# Side-chain edits in a minibinder against an inclusion body protein

The covered surface of the target, an inclusion body protein, consisted mainly of strands and neighboring loops, with both nonpolar and charged side chains. A 77-residue minibinder lay against it through helices 1 and 3.

Target sequence: MSRVTDILVSIDTETILKNYPNVSKNPAAPTLIDVNHVYMVTNQNNVVSGQAGGELNLKAQVGDLIRWRETSLSQSFETAVVFYKFVGGQGNDLISTPTPRKAVACVAVPNTSNPSVPSCQKVDNYYWSSETLACGSVTYHFNFLIVDRSCQIVACCSWDPFITISN

Starting binder sequence: DNYNEKDIKYLEEYVETEVDKMAKETGSEEIEKSKEIAKKLLAKAKRSSGKEREEHIEDAVNAIFEARREYRKLKRQ

This is the structural model for those sequences.
Amino acid sequence: MSRVTDILVSIDTETILKNYPNVSKNPAAPTLIDVNHVYMVTNQNNVVSGQAGGELNLKAQVGDLIRWRETSLSQSFETAVVFYKFVGGQGNDLISTPTPRKAVACVAVPNTSNPSVPSCQKVDNYYWSSETLACGSVTYHFNFLIVDRSCQIVACCSWDPFITISN
Amino acid sequence: DNYNEKDIKYLEEYVETEVDKMAKETGSEEIEKSKEIAKKLLAKAKRSSGKEREEHIEDAVNAIFEARREYRKLKRQ
């Protein structure tokens, strides 16, 4: 079983929409947002630098499975975030092509009559994954959509973090 | 498709303002090189269409992000 390295990517969509009133709605030409709108969180043992920031340099080992899962700070109520394209920079050959995946997850939720006794919901869980193939430094950018309550695209954006792969 | 032309103009303005500021603030030849590459690619995108245009835009965005990464690296030191 491959070692898994998870990244939760939380995006401040409300501030993006305020700061970028002319944000792109064209997936081919995303608006380049400041990294201070993105919070990338991983296990503390998987950090080279930039934990909880938009410049996370992920610490990975050869043979790892990296998983990215995106969400908005509004928890997908007012707006949601959807990754739609990974673009490799330096070291793109050091990882497999990241691809979107779907898996059923059992999500624990509080029981409304007794919150200390949770129940489980089966939900489709969507993420992007990639395998690390060799040691080195990887740069990349992710393109994401911001969608509103009606699932209408209101923004196409991009930002650029890092991966460092070792033995 | 009018969205691509408007969005190319946004990237050109980003290069001439934000990337130019990064280059001037740091004096970095690496950032200046990335700026010139992005300018050339955006010019090519304006005179192309379809998949070719999208590829030029993607390559220009890559060049812009190389400049941003170099800028952030220099600011950390």

All structures and effects on binding described here came from computation, not experiment. Each step applied edits to the reference, the best binder up to that point. Edited positions always refer to the binder.

## Helix 3 and the adjoining rim

Step 1 changed E to S at position 58, F to K at position 65 and R to E at position 69. Binder E58 had formed a salt bridge with target K85, F65 had rested on target L32, H141 and S158 through D160, and R69 had paired with target D160. Predicted binding was greatly reduced, and no reliable pose emerged. Burying a charge and placing an acid beside target D160 were both plausible causes.

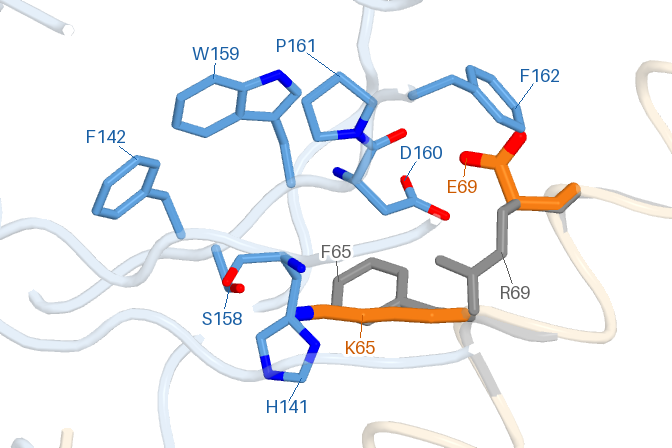
R to E at position 69 and F to K at position 65 (old side chains gray, new orange), overlaid on the reference pose near target H141, W159 and D160 (blue). In every panel, a dashed line is a polar contact in that particular model; the text counts only contacts that most of the models share.

Step 2 changed F to L at position 65, E to K at position 66 and R to K at position 69. Binder F65 had covered target L32 and H141, E66 had grazed target Q90 and T139, and R69 had engaged target T139, D160 and F162. These edits were predicted to impair binding severely. The binder could not be placed with confidence, which suggested that keeping hydrophobicity and charge might not substitute for the shapes of phenylalanine and arginine.

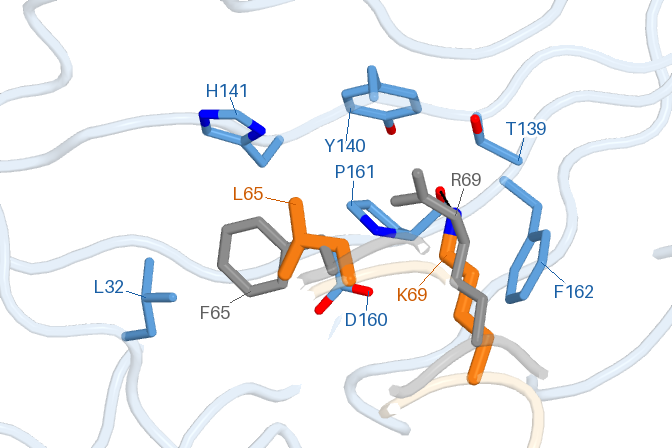
R to K at position 69 and F to L at position 65, near target L32, T139, H141 and D160.

Step 3 changed D to L at position 7, E to Q at position 54 and N to A at position 62. Binder D7 and N62 had hydrogen-bonded to target N26 and H141, respectively, while E54 lay against target A28. Predicted binding was reduced. The pose was uncertain, but neither leucine nor alanine could supply side-chain hydrogen bonds, which may have contributed.

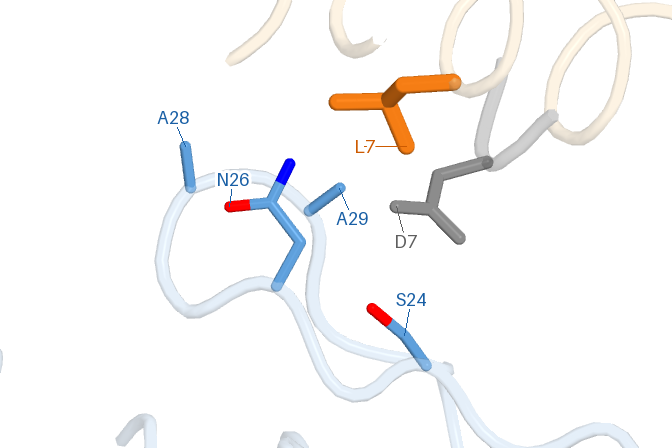
D to L at position 7, near target N26, A28 and A29.

## The center of the interface

Step 4 made a single edit, V to I at position 61, where valine had touched target L32. Predicted binding was improved, and this design became the reference. Isoleucine kept that contact and also reached target P30 and H141, so its extra carbon probably filled space between loop and strand.

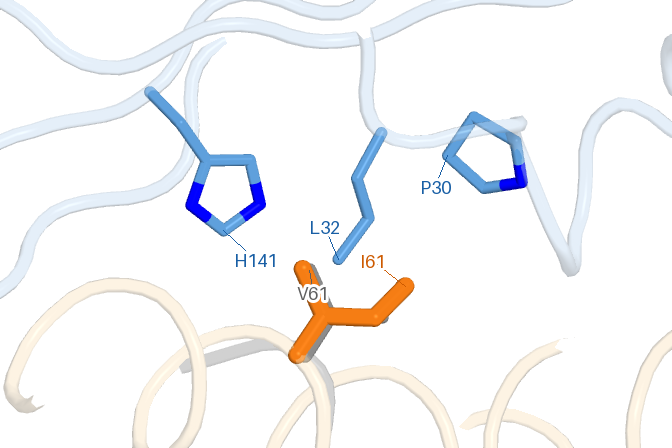
V to I at position 61, with target P30, L32 and H141.

Step 5 changed Y to R at position 10, I to R at position 61 and N to S at position 62. Binder Y10 had contacted target T31 and the L32 backbone, I61 had sat among target P30, L32 and H141, and N62 had hydrogen-bonded to target G88 and H141. A large reduction in predicted binding followed. Binder R10 turned toward target N22 and S24, R61 hydrogen-bonded to target P30 and S158, and S62 made no lasting contact. Binder L11 also lost target L32, and E58 lost target K85 and V87, suggesting that a long, charged residue at the center had shifted the binder.

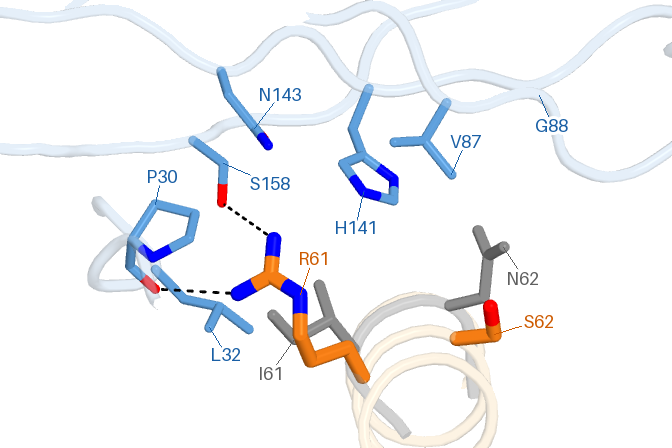
I to R at position 61 and N to S at position 62, near target P30, L32, H141 and S158.

## The acidic patch and its neighbors

Step 6 changed R to A at position 69 and R to Q at position 72. Both arginines had formed salt bridges with target D160, and R72 also with target E55. Predicted binding was sharply reduced. Binder A69 still touched target F162, and Q72 target E55, but the salt bridges were gone. Lost charge pairing was the likely cost.

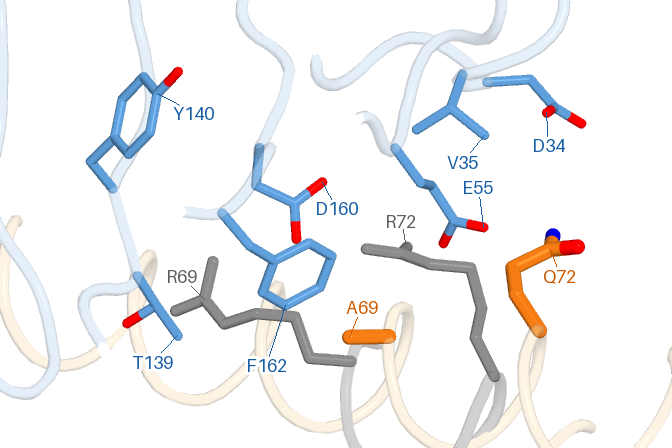
R to A at position 69 and R to Q at position 72, near target E55, D160 and F162.

Step 7 changed F to T at position 65 and R to G at position 72. The ring had spanned target L32, H141 and W159, and the arginine had linked target E55 and D160. The pair was predicted to impair binding greatly, and no dependable pose was found. Threonine probably left a gap, while glycine removed a charge and may have loosened the helix.

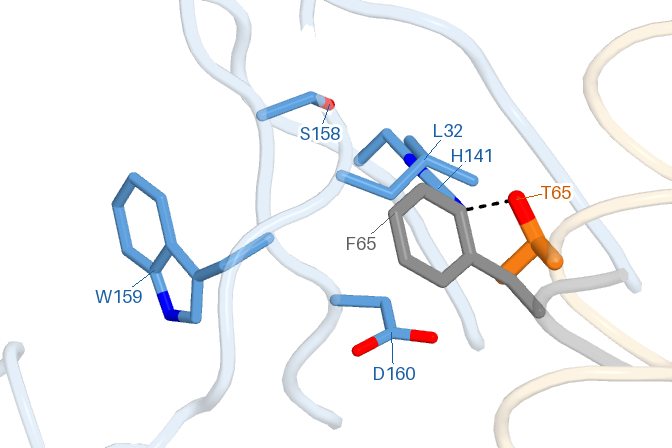
F to T at position 65, with target L32, H141 and W159.

## The binder's ends

Step 8 changed N to K at position 2, Y to E at position 3 and K to L at position 75. Of these, only Y3 had steadily contacted the target, lying against K25 and N26 and hydrogen-bonding to their backbone. The edits improved predicted binding and were all carried forward. Binder E3 merely brushed target N26, and K2 and L75 had no stable partners, so the contacts did not explain the gain.

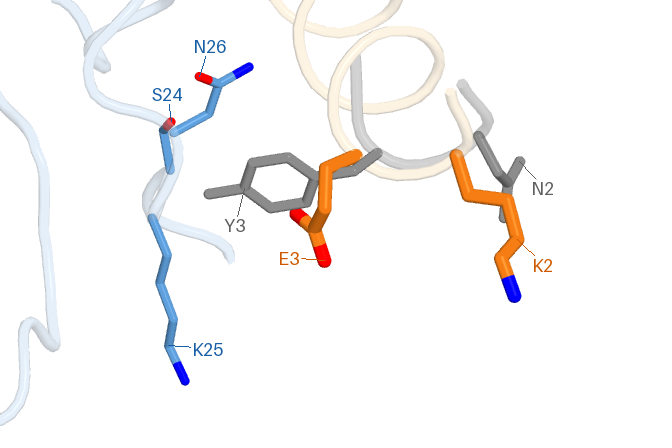
Y to E at position 3 and N to K at position 2, near target S24, K25 and N26.

## The strand face and flanking loops

Step 9 changed D to S at position 7, N to H at position 62 and R to Q at position 69. Binder D7 had touched target N26 and A29, N62 had skimmed target V87, G88 and H141, and R69 had paired with target D160. Predicted binding was reduced. Binder S7 kept the hydrogen bond to target N26 and H62 reached target G89, but Q69 only rested on target T139 and F162. The missing salt bridge may have mattered, as may the withdrawal of binder I61 from target L32 and H141.

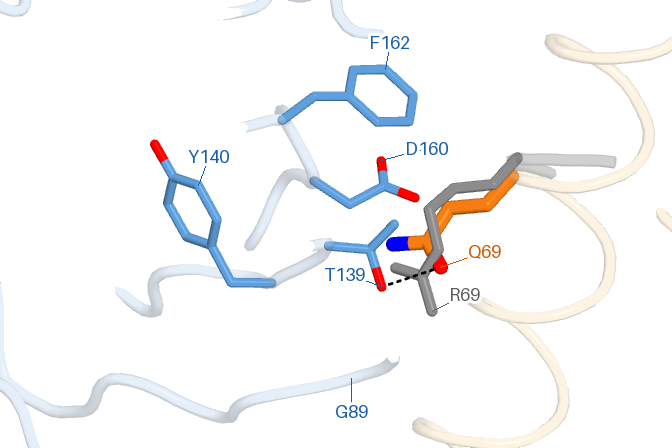
R to Q at position 69, with target T139, D160 and F162.

Step 10 changed E to T at position 3, E to D at position 54 and R to L at position 69. Binder E3 had grazed target N26, E54 had touched target A28, and R69 had bonded to target T139 and D160. This combination was predicted to impair binding. Binder T3 lost contact, D54 stayed on target A28, and L69 lay against target Q90, T139 and F162. That packing apparently did not offset the lost polar contacts, which included hydrogen bonds from binder D7 and R68 to target N26 and I33.

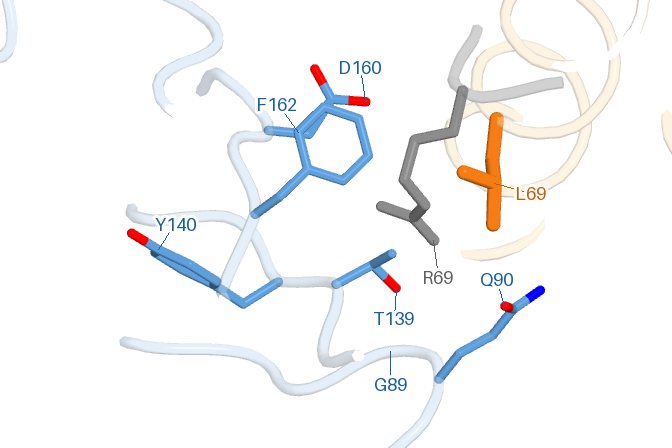
R to L at position 69, with target Q90, T139, D160 and F162.

Step 11 changed D to L at position 7, F to R at position 65 and R to Y at position 72. The aspartate had hydrogen-bonded to target N26, the phenylalanine had covered target L32 and H141, and the arginine had paired with target E55. Predicted binding was reduced by a wide margin. No trustworthy pose remained, possibly because charge had entered a largely nonpolar site while leaving sites that suited it.

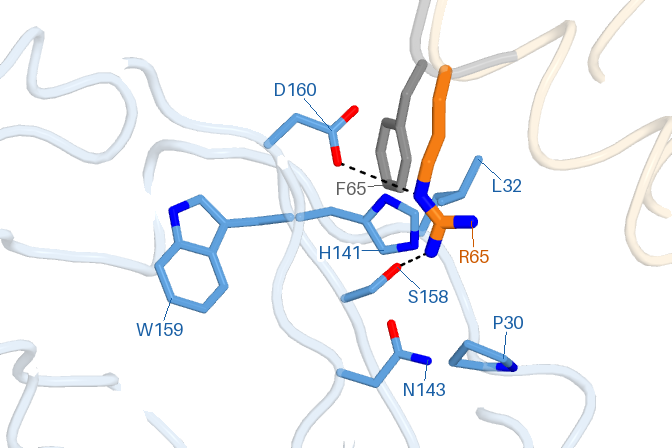
F to R at position 65, with target L32, H141, W159 and D160.

Step 12 changed E to D at position 5 and N to S at position 62. Binder E5 had no regular partner, and N62 had lightly touched target V87, G88 and H141. Predicted binding was improved, and both edits entered the reference. Binder D5 stayed off the target and S62 only grazed target V87 and H141, leaving the cause unclear. The same serine had appeared in step 5, so that loss more likely arose from the arginines.

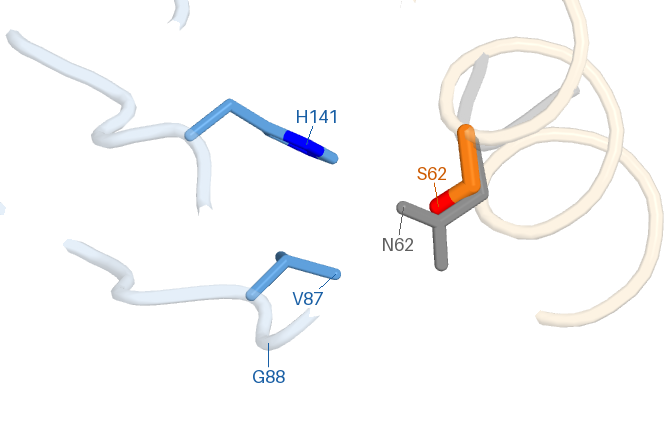
N to S at position 62, with target V87, G88 and H141.

Step 13 changed D to L at position 7, R to W at position 72 and R to K at position 76. Binder D7 had hydrogen-bonded to target N26, both arginines had paired with target E55, and R72 also with target D160. The edits were predicted to impair binding heavily, and the binder's placement became uncertain. Tryptophan could not balance the target's acids, a plausible cause alongside the change at position 7.

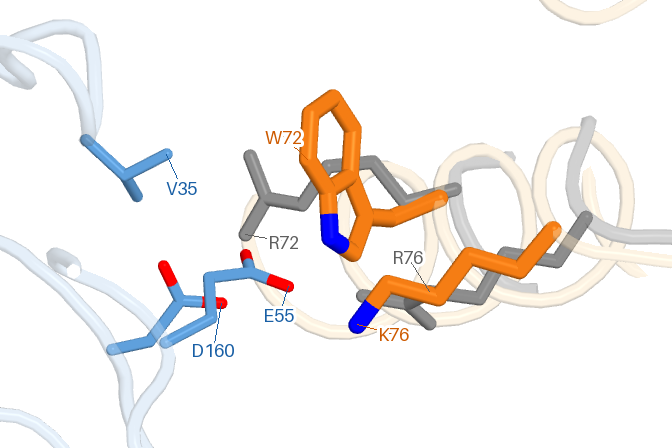
R to W at position 72 and R to K at position 76, near target V35, E55 and D160.

## Helix 1 against the target's L32 loop

Step 14 changed D to S at position 1, L to F at position 11 and L to Y at position 41. Only L11 had made steady contact, with target L32. Predicted binding was improved, making this design the reference. Binder F11 reached target A29 as well as L32, while S1 and Y41 stayed off the interface. Broader coverage of the loop was a likely reason, although no variant isolated that edit.

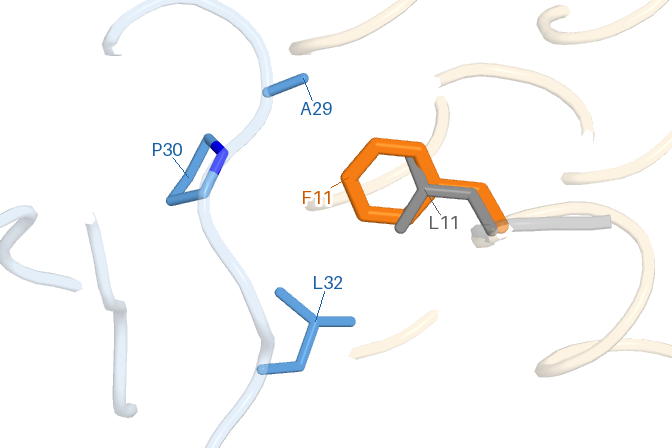
L to F at position 11, with target A29, P30 and L32.

Step 15 changed Y to F at position 14, where tyrosine had leaned on target L32. Predicted binding was essentially unchanged, and the reference kept tyrosine. Phenylalanine made the same contact, suggesting that the hydroxyl added little.

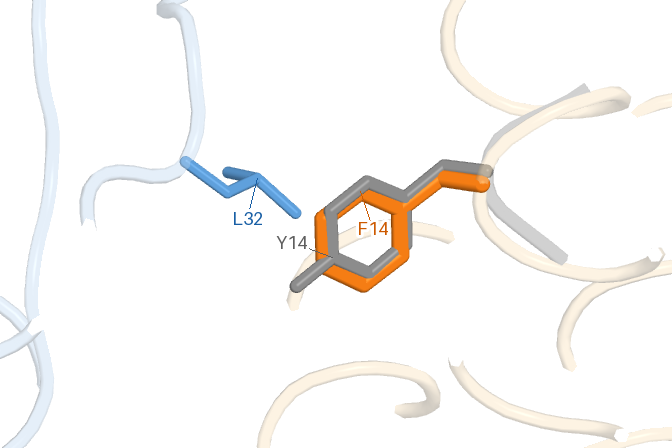
Y to F at position 14, with target L32.

## The whole interface

The design from step 14 was the best overall, with predicted binding greatly improved over the start and a confidently modelled interface. Its new residues were S1, K2, E3, D5, F11, Y41, I61, S62 and L75.

Final binder sequence: SKENDKDIKYFEEYVETEVDKMAKETGSEEIEKSKEIAKKYLAKAKRSSGKEREEHIEDAISAIFEARREYRKLLRQ

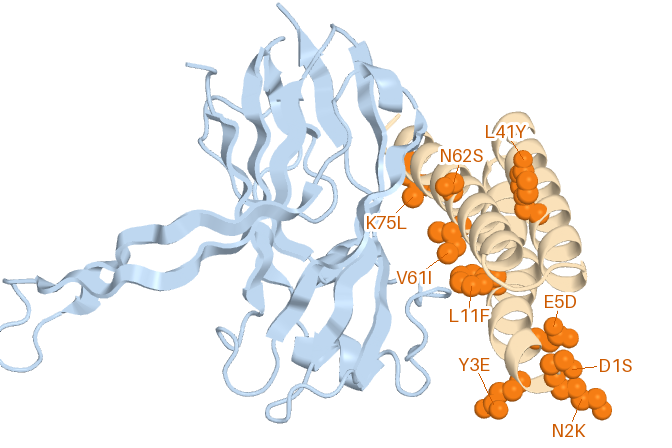
The final complex, with the target pale blue, the binder pale orange and side chains that differ from the start as orange spheres.

The predictions favored a nonpolar cluster around target L32, formed by binder F11, Y14, I61, I64 and F65. Isoleucine at position 61 was the only improvement traced to a single edit, and either tested ring served at position 14. Every design that replaced F65 had greatly reduced predicted binding, although each carried other edits.

Beside this cluster, the predictions favored arginines at binder positions 68, 69, 72 and 76, facing target D160 and E55. All replacements of R69 or R72, again made in combination, accompanied reduced predicted binding, while R68 was never varied. At the rim, binder D7 and Y10 hydrogen-bonded to target N26 and the L32 backbone, and binder E58 paired with target K85.

The predictions thus favored phenylalanine at position 65, isoleucine at 61, aspartate at 7 and arginines toward the acidic patch. They disfavored designs that put charge at positions 61 or 65, shrank the side chain at 65, or exchanged those arginines, even for lysine.